Notes on a minibinder for a Peptidase C39 domain

Target, Peptidase C39 domain-containing protein (possibly one domain of it): MVLNQGQLPTCGPNSCAMVMDTVGLKYDLGKLVTDAKVTTNGARMNDLATAMRNQGLSDAKFTAKISIEDLALATSKGNPVIVAMKLDRGGHAVVVDGITVRNGQQVVAIRDPALGRQYFTPLNEFKEKFMGQAIITNSPK

Starting binder: GESEEEREERNYRRSREYMRIMNELMRRAAELAERGASKEEFESLVKEFRRIGLEAMKDASPETISTISKFFDQLFLEFGIIAELIANQ

Co-folded model of the target and the binder:
Amino acid sequence: MVLNQGQLPTCGPNSCAMVMDTVGLKYDLGKLVTDAKVTTNGARMNDLATAMRNQGLSDAKFTAKISIEDLALATSKGNPVIVAMKLDRGGHAVVVDGITVRNGQQVVAIRDPALGRQYFTPLNEFKEKFMGQAIITNSPK
Amino acid sequence: GESEEEREERNYRRSREYMRIMNELMRRAAELAERGASKEEFESLVKEFRRIGLEAMKDASPETISTISKFFDQLFLEFGIIAELIANQ
């Protein structure tokens, strides 16, 4: 997708909102935007984690490099993970819902705030764009 | 008076409505891209959704409204660039 770049200011906070909805927490999007220090250059992943913690997702934690194994483990418990994906002109935040097998192939379940829908992508294609940065939650299981 | 719980619920409802609006914008933008729509069609879409989105957030803080307005300014430019790329190839 070329419609959403790391320069678009709301892909990070929108990903946060998706996670908050998934784990059953209410959120104020305006406060997510403000607390994440969103600019026209977007938001830092660490600031997004802080913004979510400020609204009650108290165990949200930024990590600079998550393994695929740890990504799979976190999502298998029902806790979606925000990850950074590289684009031609910077990074883009998306929500990973899980890693599973379809037709003998490992796929990643993604919600991309710029697409407005969920989709599955082959793991090898995901790895090509995956920057390693993630926000993990360990909210009540 | 509005209680803290009522204000929290109002802020949440406003946030969900804005997210729904943005999802629809992106869905319609994808449809325009799929059929090779003109630059003017992309720009009209952004102008329509800027109005709707800012109305949905009219009670947000001035800081939030300013950031959202700048988001739509940038989106207008990016959709224009994408539309020209589609038209040229």
């Amino acid at each position: 997708m070329v419609l959403n770049q790391g320069q678009l200011p709301t892909c990070g906070p929108n990903s946060c909102a998706m996670v908050m909805d998934t784990v059953g927490l209410k959120y104020d999007l305006g406060k997510l935007v403000t607390d994440a220090k969103v600019t026209t250059n977007g938001a830092r992943m660490n600031d997004l984690a802080t913004a979510m913690r400020n609204q009650g997702l108290s165990d949200a934690k930024f990590t600079a490099k998550i393994s695929i194994e740890d990504l799979a483990l976190a999502t298998s418990k029902g806790n979606p993970v925000i990850v950074a994906m590289k684009l031609d002109r910077g990074g883009h935040a998306v929500v990973v819902d899980g890693i599973t097998v379809r037709n003998g192939q490992q796929v990643v379940a993604i919600r991309d705030p710029a697409l407005g829908r969920q989709y599955f992508t082959p793991l090898n294609e995901f790895k090509e764009k995956f920057m390693g940065q993630a926000i993990i939650t360990n909210s009540p299981k | 008076g509005e209680s803290e719980e009522e204000r929290e619920e109002r802020n949440y409802r406003r946030s969900r409505e804005y997210m729904r609006i943005m999802n629809e914008l992106m869905r319609r933008a994808a449809e325009l891209a799929e059929r090779g729509a003109s630059k003017e069609e992309f720009e009209s879409l952004v102008k329509e959704f800027r109005r709707i989105g800012l109305e949905a957030m009219k009670d947000a803080s001035p800081e939030t409204i300013s950031t959202i307005s700048k988001f739509f300014d940038q989106l207008f430019l990016e959709f224009g660039i994408i539309a020209e790329l589609i038209a040229n190839q």

The structures and the effects on binding described here are all computed, and are best taken as a model's reasonable guesses, not as measurements.

1. The first variant, made from the starting design as the incumbent, carried p.Ala29Phe in helix 1 of the binder. Ala29 had no steady contact with the target, so the mutation put a large aromatic ring where a very small side chain had been. It was predicted to diminish binding, and the starting design remained the incumbent. The new Phe29 did reach the target, packing against its Leu3. The contacts don't show why this added contact failed to help.

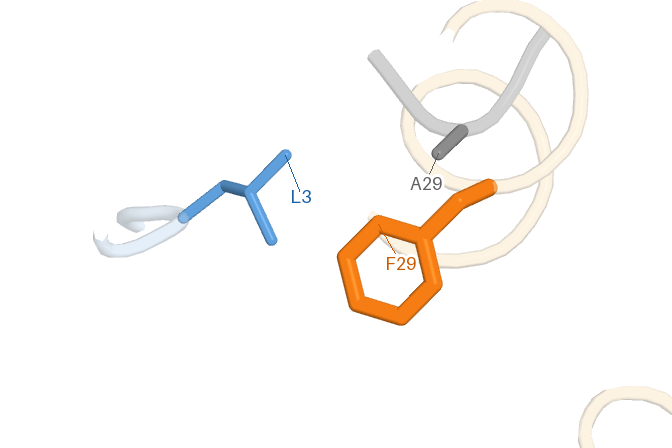
Close-up of p.Ala29Phe, with the old side chain in gray, the new one in orange and the target's Leu3 in blue. Dashes in these pictures mark polar contacts in a single prediction; the text counts only contacts that most of the models share.

2. The next variant carried p.Tyr12Gln, also in helix 1. In the incumbent, the binder's Tyr12 hydrogen-bonded to the target's Asp21 and packed against its Lys26 and Tyr27. The mutation was predicted to diminish binding, and the incumbent stayed. The model could not place the variant with confidence, so no new contacts can be read. Glutamine is polar but has no aromatic ring, and the loss of that ring beside Lys26 and Tyr27 is a likely reason.

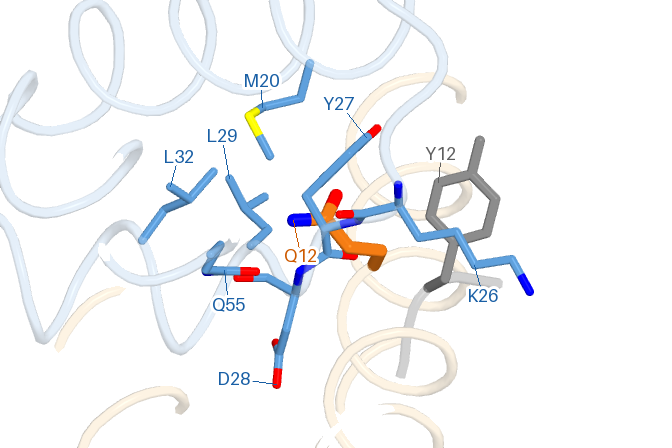
Close-up of p.Tyr12Gln, laid onto the earlier design's pose, near the target's Asp28, Lys26 and Tyr27.

3. Further along helix 1, p.Met26Glu replaced a nonpolar side chain with a negatively charged one. Met26 of the binder had packed against the target's Ala114 and Leu115. This variant was predicted to diminish binding by a large margin, and the incumbent was kept. Its pose was too uncertain to give reliable contacts. A charge set against two nonpolar target residues probably explains the drop.

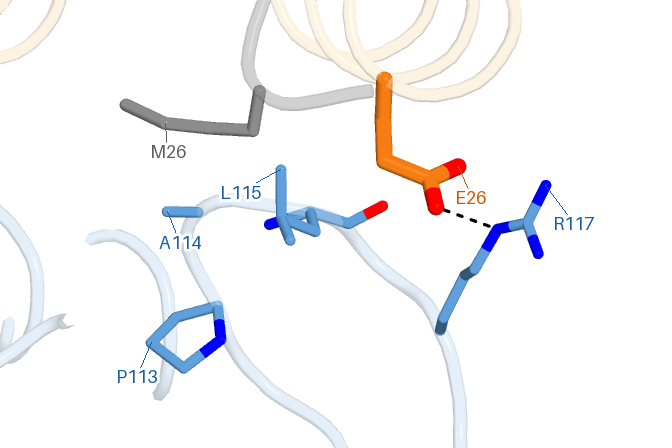
Close-up of p.Met26Glu, with the target's Pro113, Ala114, Leu115 and Arg117.

4. p.Glu63Asp, in helix 3, kept the negative charge but shortened the side chain. The binder's Glu63 had made only slight contact with the target's Thr34. The variant was predicted to diminish binding, so the incumbent did not change. Asp63 had no steady contact with the target, perhaps because it is shorter. Elsewhere, the binder's Met26 and Leu75 both gained packing against the target's Leu8, so the contacts as a whole do not account for the result.

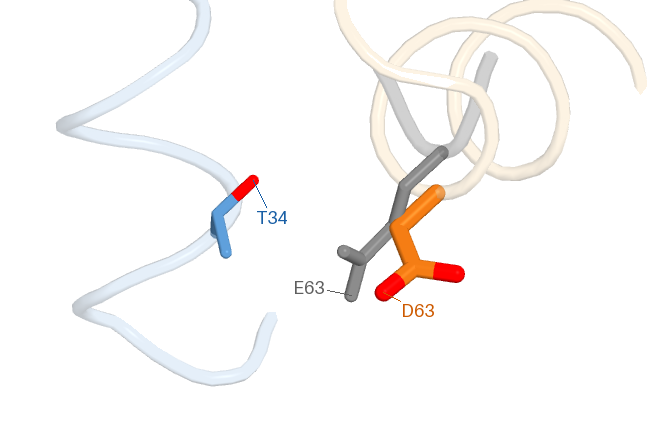
Close-up of p.Glu63Asp, with the target's Thr34.

5. Two helix 3 mutations were made together: p.Phe71Lys and p.Glu78Val. The binder's Phe71 had packed against the target's Pro9 and Thr10, while Glu78 had only grazed its Gln7 and Arg89. The pair was predicted to diminish binding greatly, and the incumbent stayed. No trustworthy pose came out for either new residue. Exchanging a nonpolar ring for a charged chain beside Pro9 may have contributed, but this variant cannot divide the effect between the two mutations.

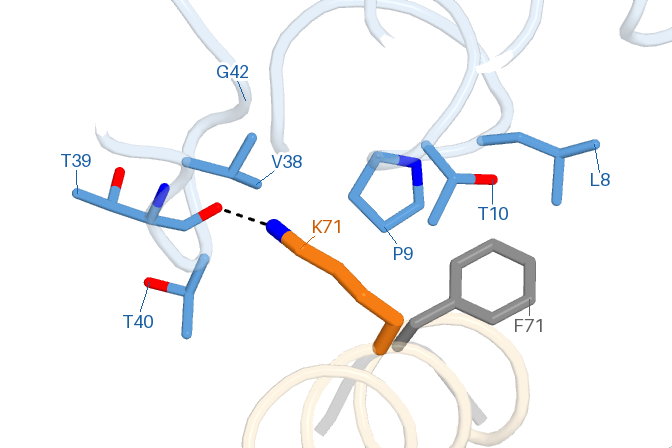
Close-up of p.Phe71Lys, with the target's Leu8, Pro9, Thr10, Val38 and Thr40 among the residues drawn.

6. p.Met19Pro fell within helix 1, where the binder's Met19 packed against the target's Asn14, Ala17 and Leu29. It was predicted to diminish binding by a wide margin, leaving the incumbent in place. The modelled position of the variant was unreliable. Proline fits poorly inside a helix, so the mutation probably disturbed the helix itself as well as removing the methionine's contacts.

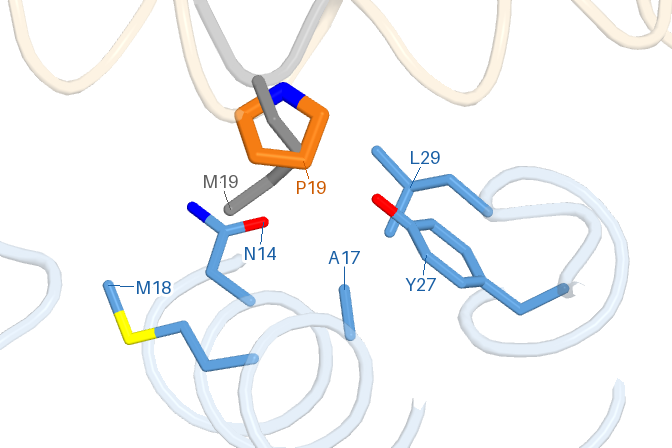
Close-up of p.Met19Pro, laid onto the earlier design's pose, with the target's Asn14, Ala17, Met18, Tyr27 and Leu29.

7. In helix 2, p.Met57Asn exchanged a nonpolar side chain for a polar one. The binder's Met57 had been at the margin of the interface, with only a light touch on the target's Gly30. The variant was predicted to diminish binding, and the incumbent was retained. Its placement was uncertain, and the original contact was so slight that it gives no firm explanation.

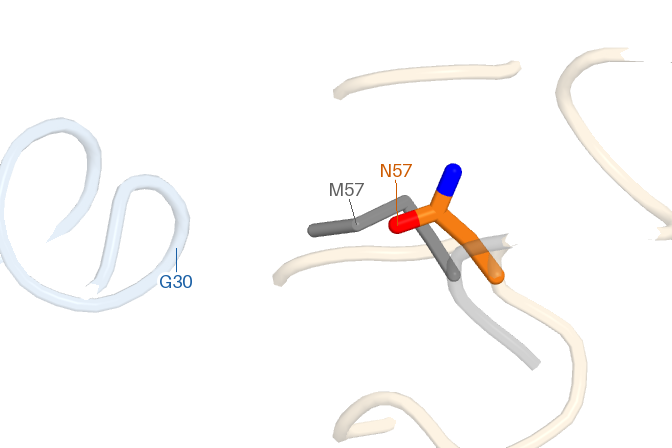
Close-up of p.Met57Asn, with the target's Gly30.

8. p.Ile82Leu, in helix 3, exchanged one aliphatic side chain for another of the same size. The binder's Ile82 had packed against the target's Leu3. The variant was predicted to diminish binding, so the incumbent stood. Leu82 kept Leu3 and added the target's Val2, and the binder's Met26 and Leu75 gained packing against Leu8. The binder's Lys70, however, lost its packing against Thr40. With more contacts gained than lost, the reason remains unclear.

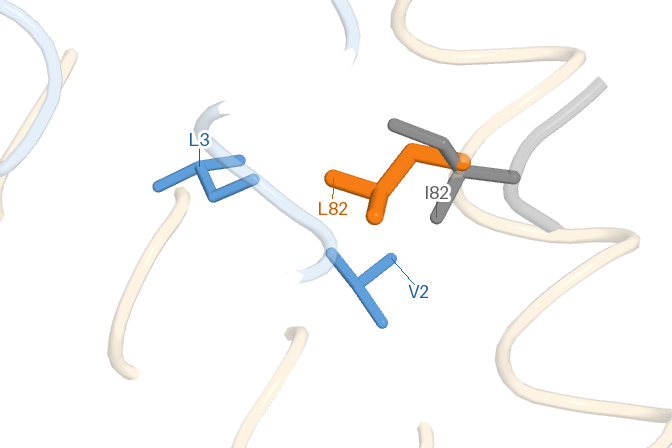
Close-up of p.Ile82Leu, with the target's Val2 and Leu3.

9. This variant joined p.Thr64Ala and p.Phe79Tyr, both in helix 3. The binder's Thr64 had packed against the target's Gly30 and hydrogen-bonded to its backbone; Phe79 had no steady contact with the target. Together they were predicted to boost binding, and the double variant became the incumbent. Ala64 still packed against Gly30 but lost the hydrogen bond, and Tyr79 touched nothing steadily. Elsewhere, the binder's Glu34 formed a salt bridge with the target's Arg117, and Ile81 packed against Gln7 and Leu8. Those gains may account for the benefit, though neither mutation can be credited on its own.

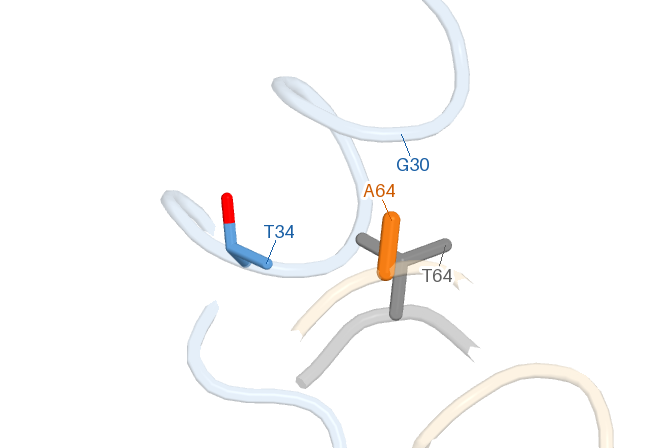
Close-up of p.Thr64Ala, with the target's Gly30 and Thr34.

10. Starting from the new incumbent, p.Glu84Val removed a charge near the end of helix 3. The binder's Glu84 packed against the target's Leu87 and Asp88 and hydrogen-bonded to the backbone of Asp88, although its own negative charge lay close to that of Asp88. The variant was predicted to diminish binding and was not carried forward. Val84 had no steady contact with the target. Packing was also lost between the binder's Asn23 and Gly116, and between Ile81 and both Gln7 and Leu8. Valine's side chain cannot form a hydrogen bond, which probably mattered more than relief from the nearby like charge.

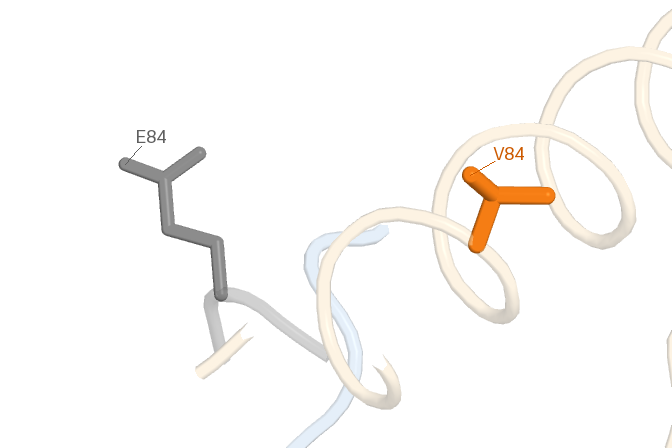
Close-up of p.Glu84Val, with the old binder laid onto the new pose and no target residue close enough to be drawn.

11. p.Asn23Thr in helix 1 was combined with p.Thr67Ser in helix 3. The binder's Asn23 packed against the target's Gly116, and Thr67 against its Val33 and Val38. The pair was predicted to diminish binding, and the incumbent was unchanged. Thr23 only brushed Leu115, and Ser67 kept no more than faint contact with the two valines. The binder also shifted on the target, losing Met19's packing against Leu29, Met26's against Leu115 and the salt bridge from Glu34 to Arg117. Serine's smaller nonpolar surface may have played a part, but the two mutations were not separated.

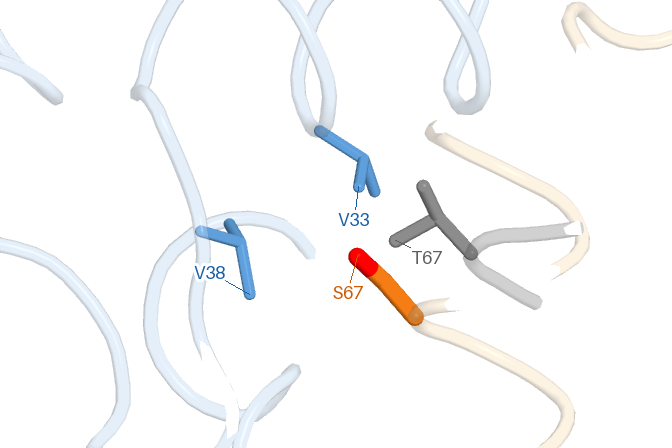
Close-up of p.Thr67Ser, with the target's Val33 and Val38.

12. Helix 1 received p.Tyr12Asp and p.Ala30Glu together. The binder's Tyr12 hydrogen-bonded to the target's Asp21 and packed against Lys26 and Tyr27, while Ala30 packed against Leu115. The combination was predicted to diminish binding, and the incumbent held its place. Asp12 packed against Lys26 and hydrogen-bonded to the backbone of Tyr27, and Glu30 formed a salt bridge with Arg117. But the pose moved, and the binder's Glu34 lost its own salt bridge with Arg117, Met19 its packing against Leu29, and Ile81 its packing against Gln7. The loss of the tyrosine ring is a plausible contributor, since p.Tyr12Gln alone was also predicted to be harmful, but the share due to Glu30 is unknown.

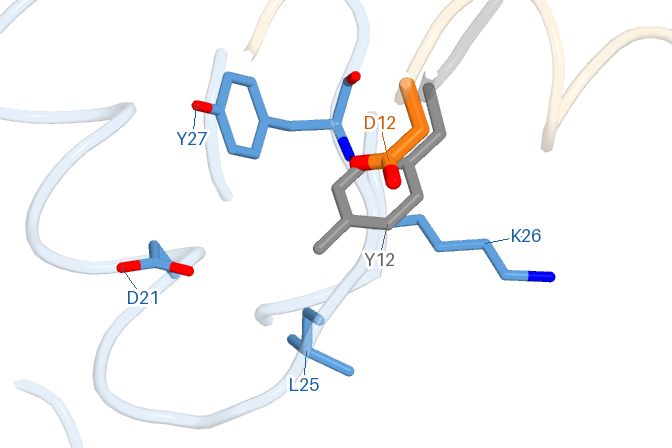
Close-up of p.Tyr12Asp, with the target's Asp21, Leu25, Lys26 and Tyr27.

13. p.Thr67Asp tested a negative charge in helix 3, where the binder's Thr67 packed against the target's Val33 and Val38. It was predicted to diminish binding severely, so the incumbent remained. The model gave no dependable placement for the variant. A charged side chain facing two valines is poorly matched to its surroundings, which is the likely cause.

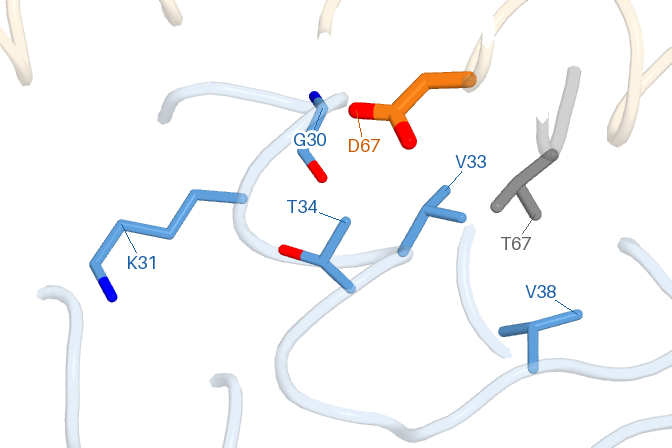
Close-up of p.Thr67Asp, laid onto the earlier design's pose, with the target's Gly30, Lys31, Val33, Thr34 and Val38.

14. p.Ala30Ser made a small, polar substitution in helix 1. The binder's Ala30 had packed against the target's Leu115. The variant was predicted to diminish binding, and the incumbent stayed as it was. Ser30 hydrogen-bonded to the backbone of Leu115, yet the binder's Asn23 lost its packing against Gly116 and Asn88 its hydrogen bond to Lys129. The more polar side chain may have suited Leu115 less well, and the new hydrogen bond evidently did not make up for the change in the model's estimate.

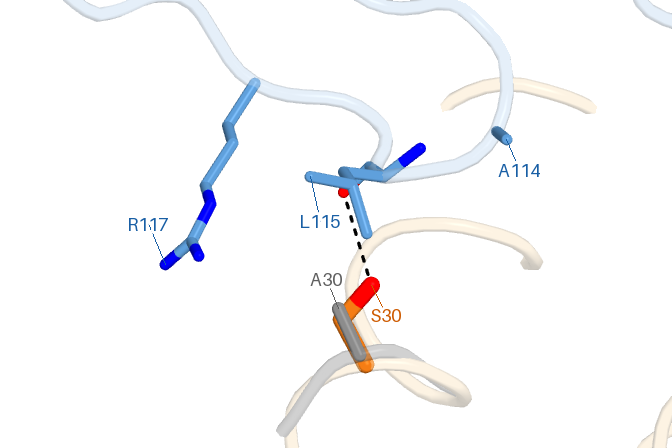
Close-up of p.Ala30Ser, with the target's Ala114, Leu115 and Arg117.

15. With p.Met19Ile, position 19 in helix 1 stayed nonpolar but took on a shorter side chain. In the incumbent, the binder's Met19 packed against the target's Asn14, Ala17, Tyr27 and Leu29. The mutation was predicted to diminish binding and was set aside. Ile19 kept Asn14, Ala17 and Leu29 but no longer packed against Tyr27, probably because isoleucine reaches less far than methionine.

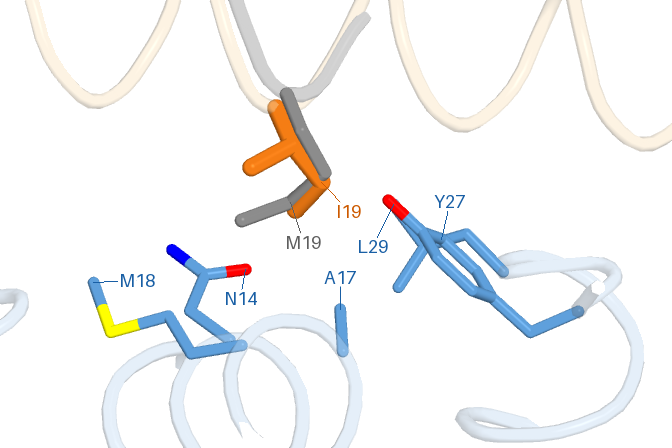
Close-up of p.Met19Ile, with the target's Asn14, Ala17, Met18, Tyr27 and Leu29.

16. p.Ser15Asn, in helix 1, replaced a small polar residue with a larger one. The binder's Ser15 packed against the target's Tyr27, Asp28 and Leu29 and hydrogen-bonded to the backbone of Leu29. The variant was predicted to diminish binding by a large amount, and the incumbent was kept. No confident arrangement was found for Asn15. Its extra bulk may not have fitted at a position touching three target residues.

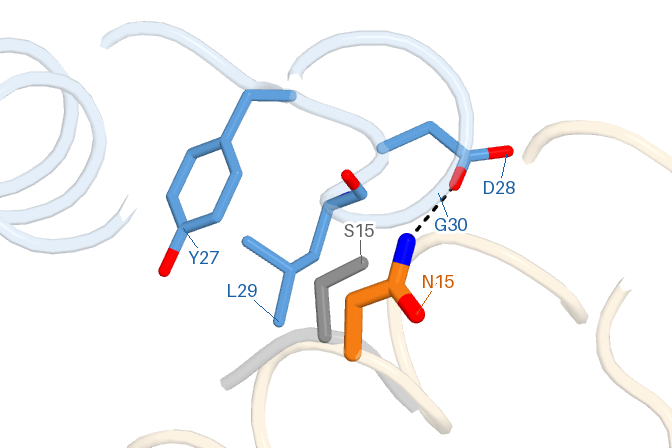
Close-up of p.Ser15Asn, with the target's Tyr27, Asp28, Leu29 and Gly30.

17. p.Thr67Ile returned to the helix 3 position facing the target's Val33 and Val38, replacing the binder's threonine with a larger, wholly nonpolar side chain. It was predicted to boost binding and became the incumbent. Ile67 held on to both valines and also packed against Thr34. Its greater nonpolar surface is a likely reason, in keeping with the predicted harm from aspartate at the same position.

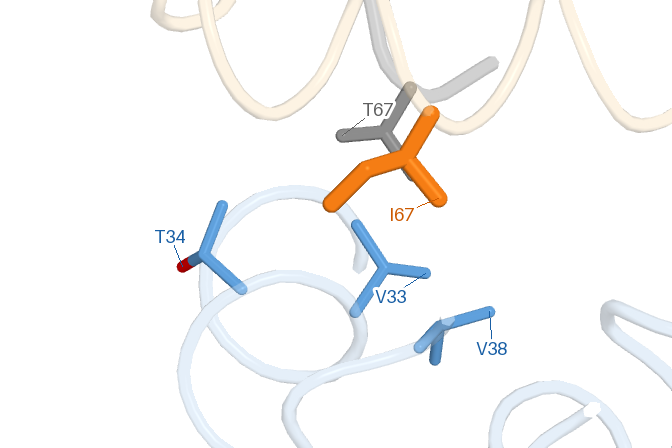
Close-up of p.Thr67Ile, with the target's Val33, Thr34 and Val38.

18. p.Glu9Lys, near the start of helix 1, was paired with p.Gln74Met in helix 3. The binder's Glu9 formed a salt bridge with the target's Lys26; Gln74 packed against Pro9 and hydrogen-bonded to the backbone of Thr40. The pair was predicted to diminish binding, and the incumbent was retained. Lys9 had only marginal contact with Lys26, while Met74 packed against Gln7 and Pro9 without the hydrogen bond. Placing one positive charge near another probably hurt, but the part played by Met74 cannot be told apart.

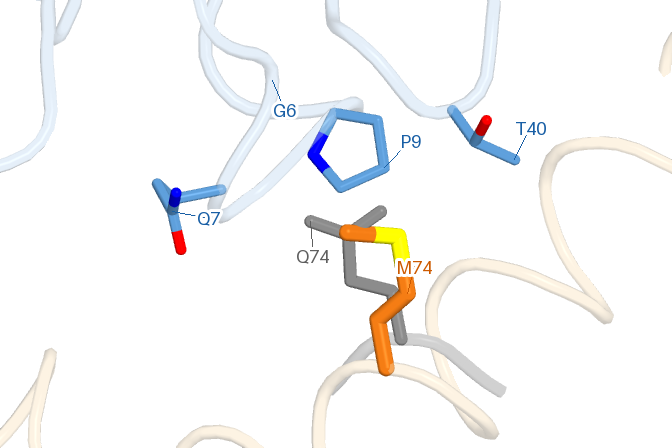
Close-up of p.Gln74Met, with the target's Gly6, Gln7, Pro9 and Thr40.

19. p.Phe71Leu replaced an aromatic side chain in helix 3 with a smaller aliphatic one. The binder's Phe71 packed against the target's Pro9 and Thr10. The variant was predicted to boost binding and became the incumbent. Leu71 kept both contacts and added Val38. The binder's Gln74, Leu75 and Glu78 gained packing against Thr40, Thr10 and Leu8 respectively. In exchange, Glu63 lost its packing against Thr34, Glu78 its salt bridge with Arg89 and Asn88 its hydrogen bond to Lys129. The smaller side chain may simply have fitted better among these residues.

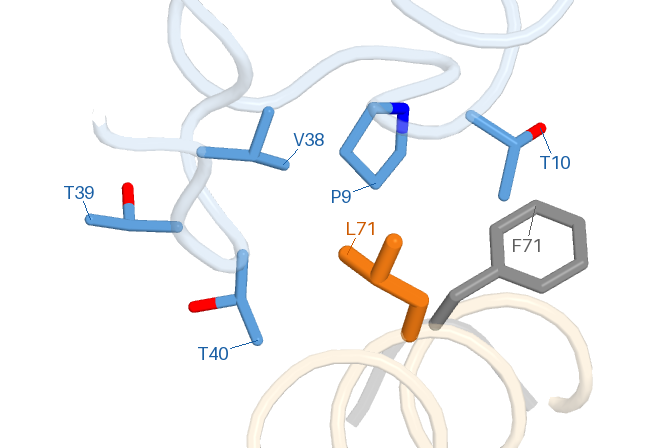
Close-up of p.Phe71Leu, with the target's Pro9, Thr10, Val38, Thr39 and Thr40.

The last incumbent was the best design overall. It carried p.Thr64Ala, p.Phe79Tyr, p.Thr67Ile and p.Phe71Leu, and was predicted to bind far better than the starting design.

Final binder: GESEEEREERNYRRSREYMRIMNELMRRAAELAERGASKEEFESLVKEFRRIGLEAMKDASPEAISIISKLFDQLFLEYGIIAELIANQ

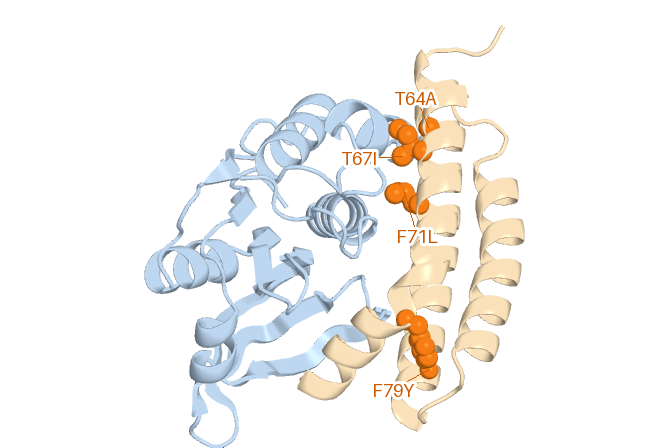
The whole final complex, with the target in pale blue, the binder in pale orange and the side chains that differ from the start shown as orange spheres.

What did this target seem to want? On helix 3, the predictions favored aliphatic side chains where the binder met the target's Pro9, Thr10, Val33 and Val38. Isoleucine served best of the residues tried at position 67, and leucine was preferred to phenylalanine at position 71. Aspartate at 67 was predicted to be very harmful. Serine there and lysine at 71 also appeared in poor variants, but only alongside other mutations. Alanine at 64 was acceptable within a favorable pair, so its own effect is unsettled. Glutamate at 84 was worth keeping despite the nearby Asp88.

On helix 1, the predictions favored long, nonpolar methionine at positions 19 and 26, tyrosine at 12, small serine at 15 and small alanine at 30. Glutamate at 9 suited the target's Lys26, though its replacement was tested only in a pair. The final model also showed Arg14 and Asn11 of the binder meeting the target's Asp28, and Glu34 meeting Arg117; none of these three was itself mutated.

The predictions advise against placing charge beside Val33 and Val38 or beside Ala114 and Leu115, putting proline within helix 1, and enlarging Ser15. They also caution against counting contacts: several variants gained a contact, even a hydrogen bond or a salt bridge, and were still predicted to bind less well.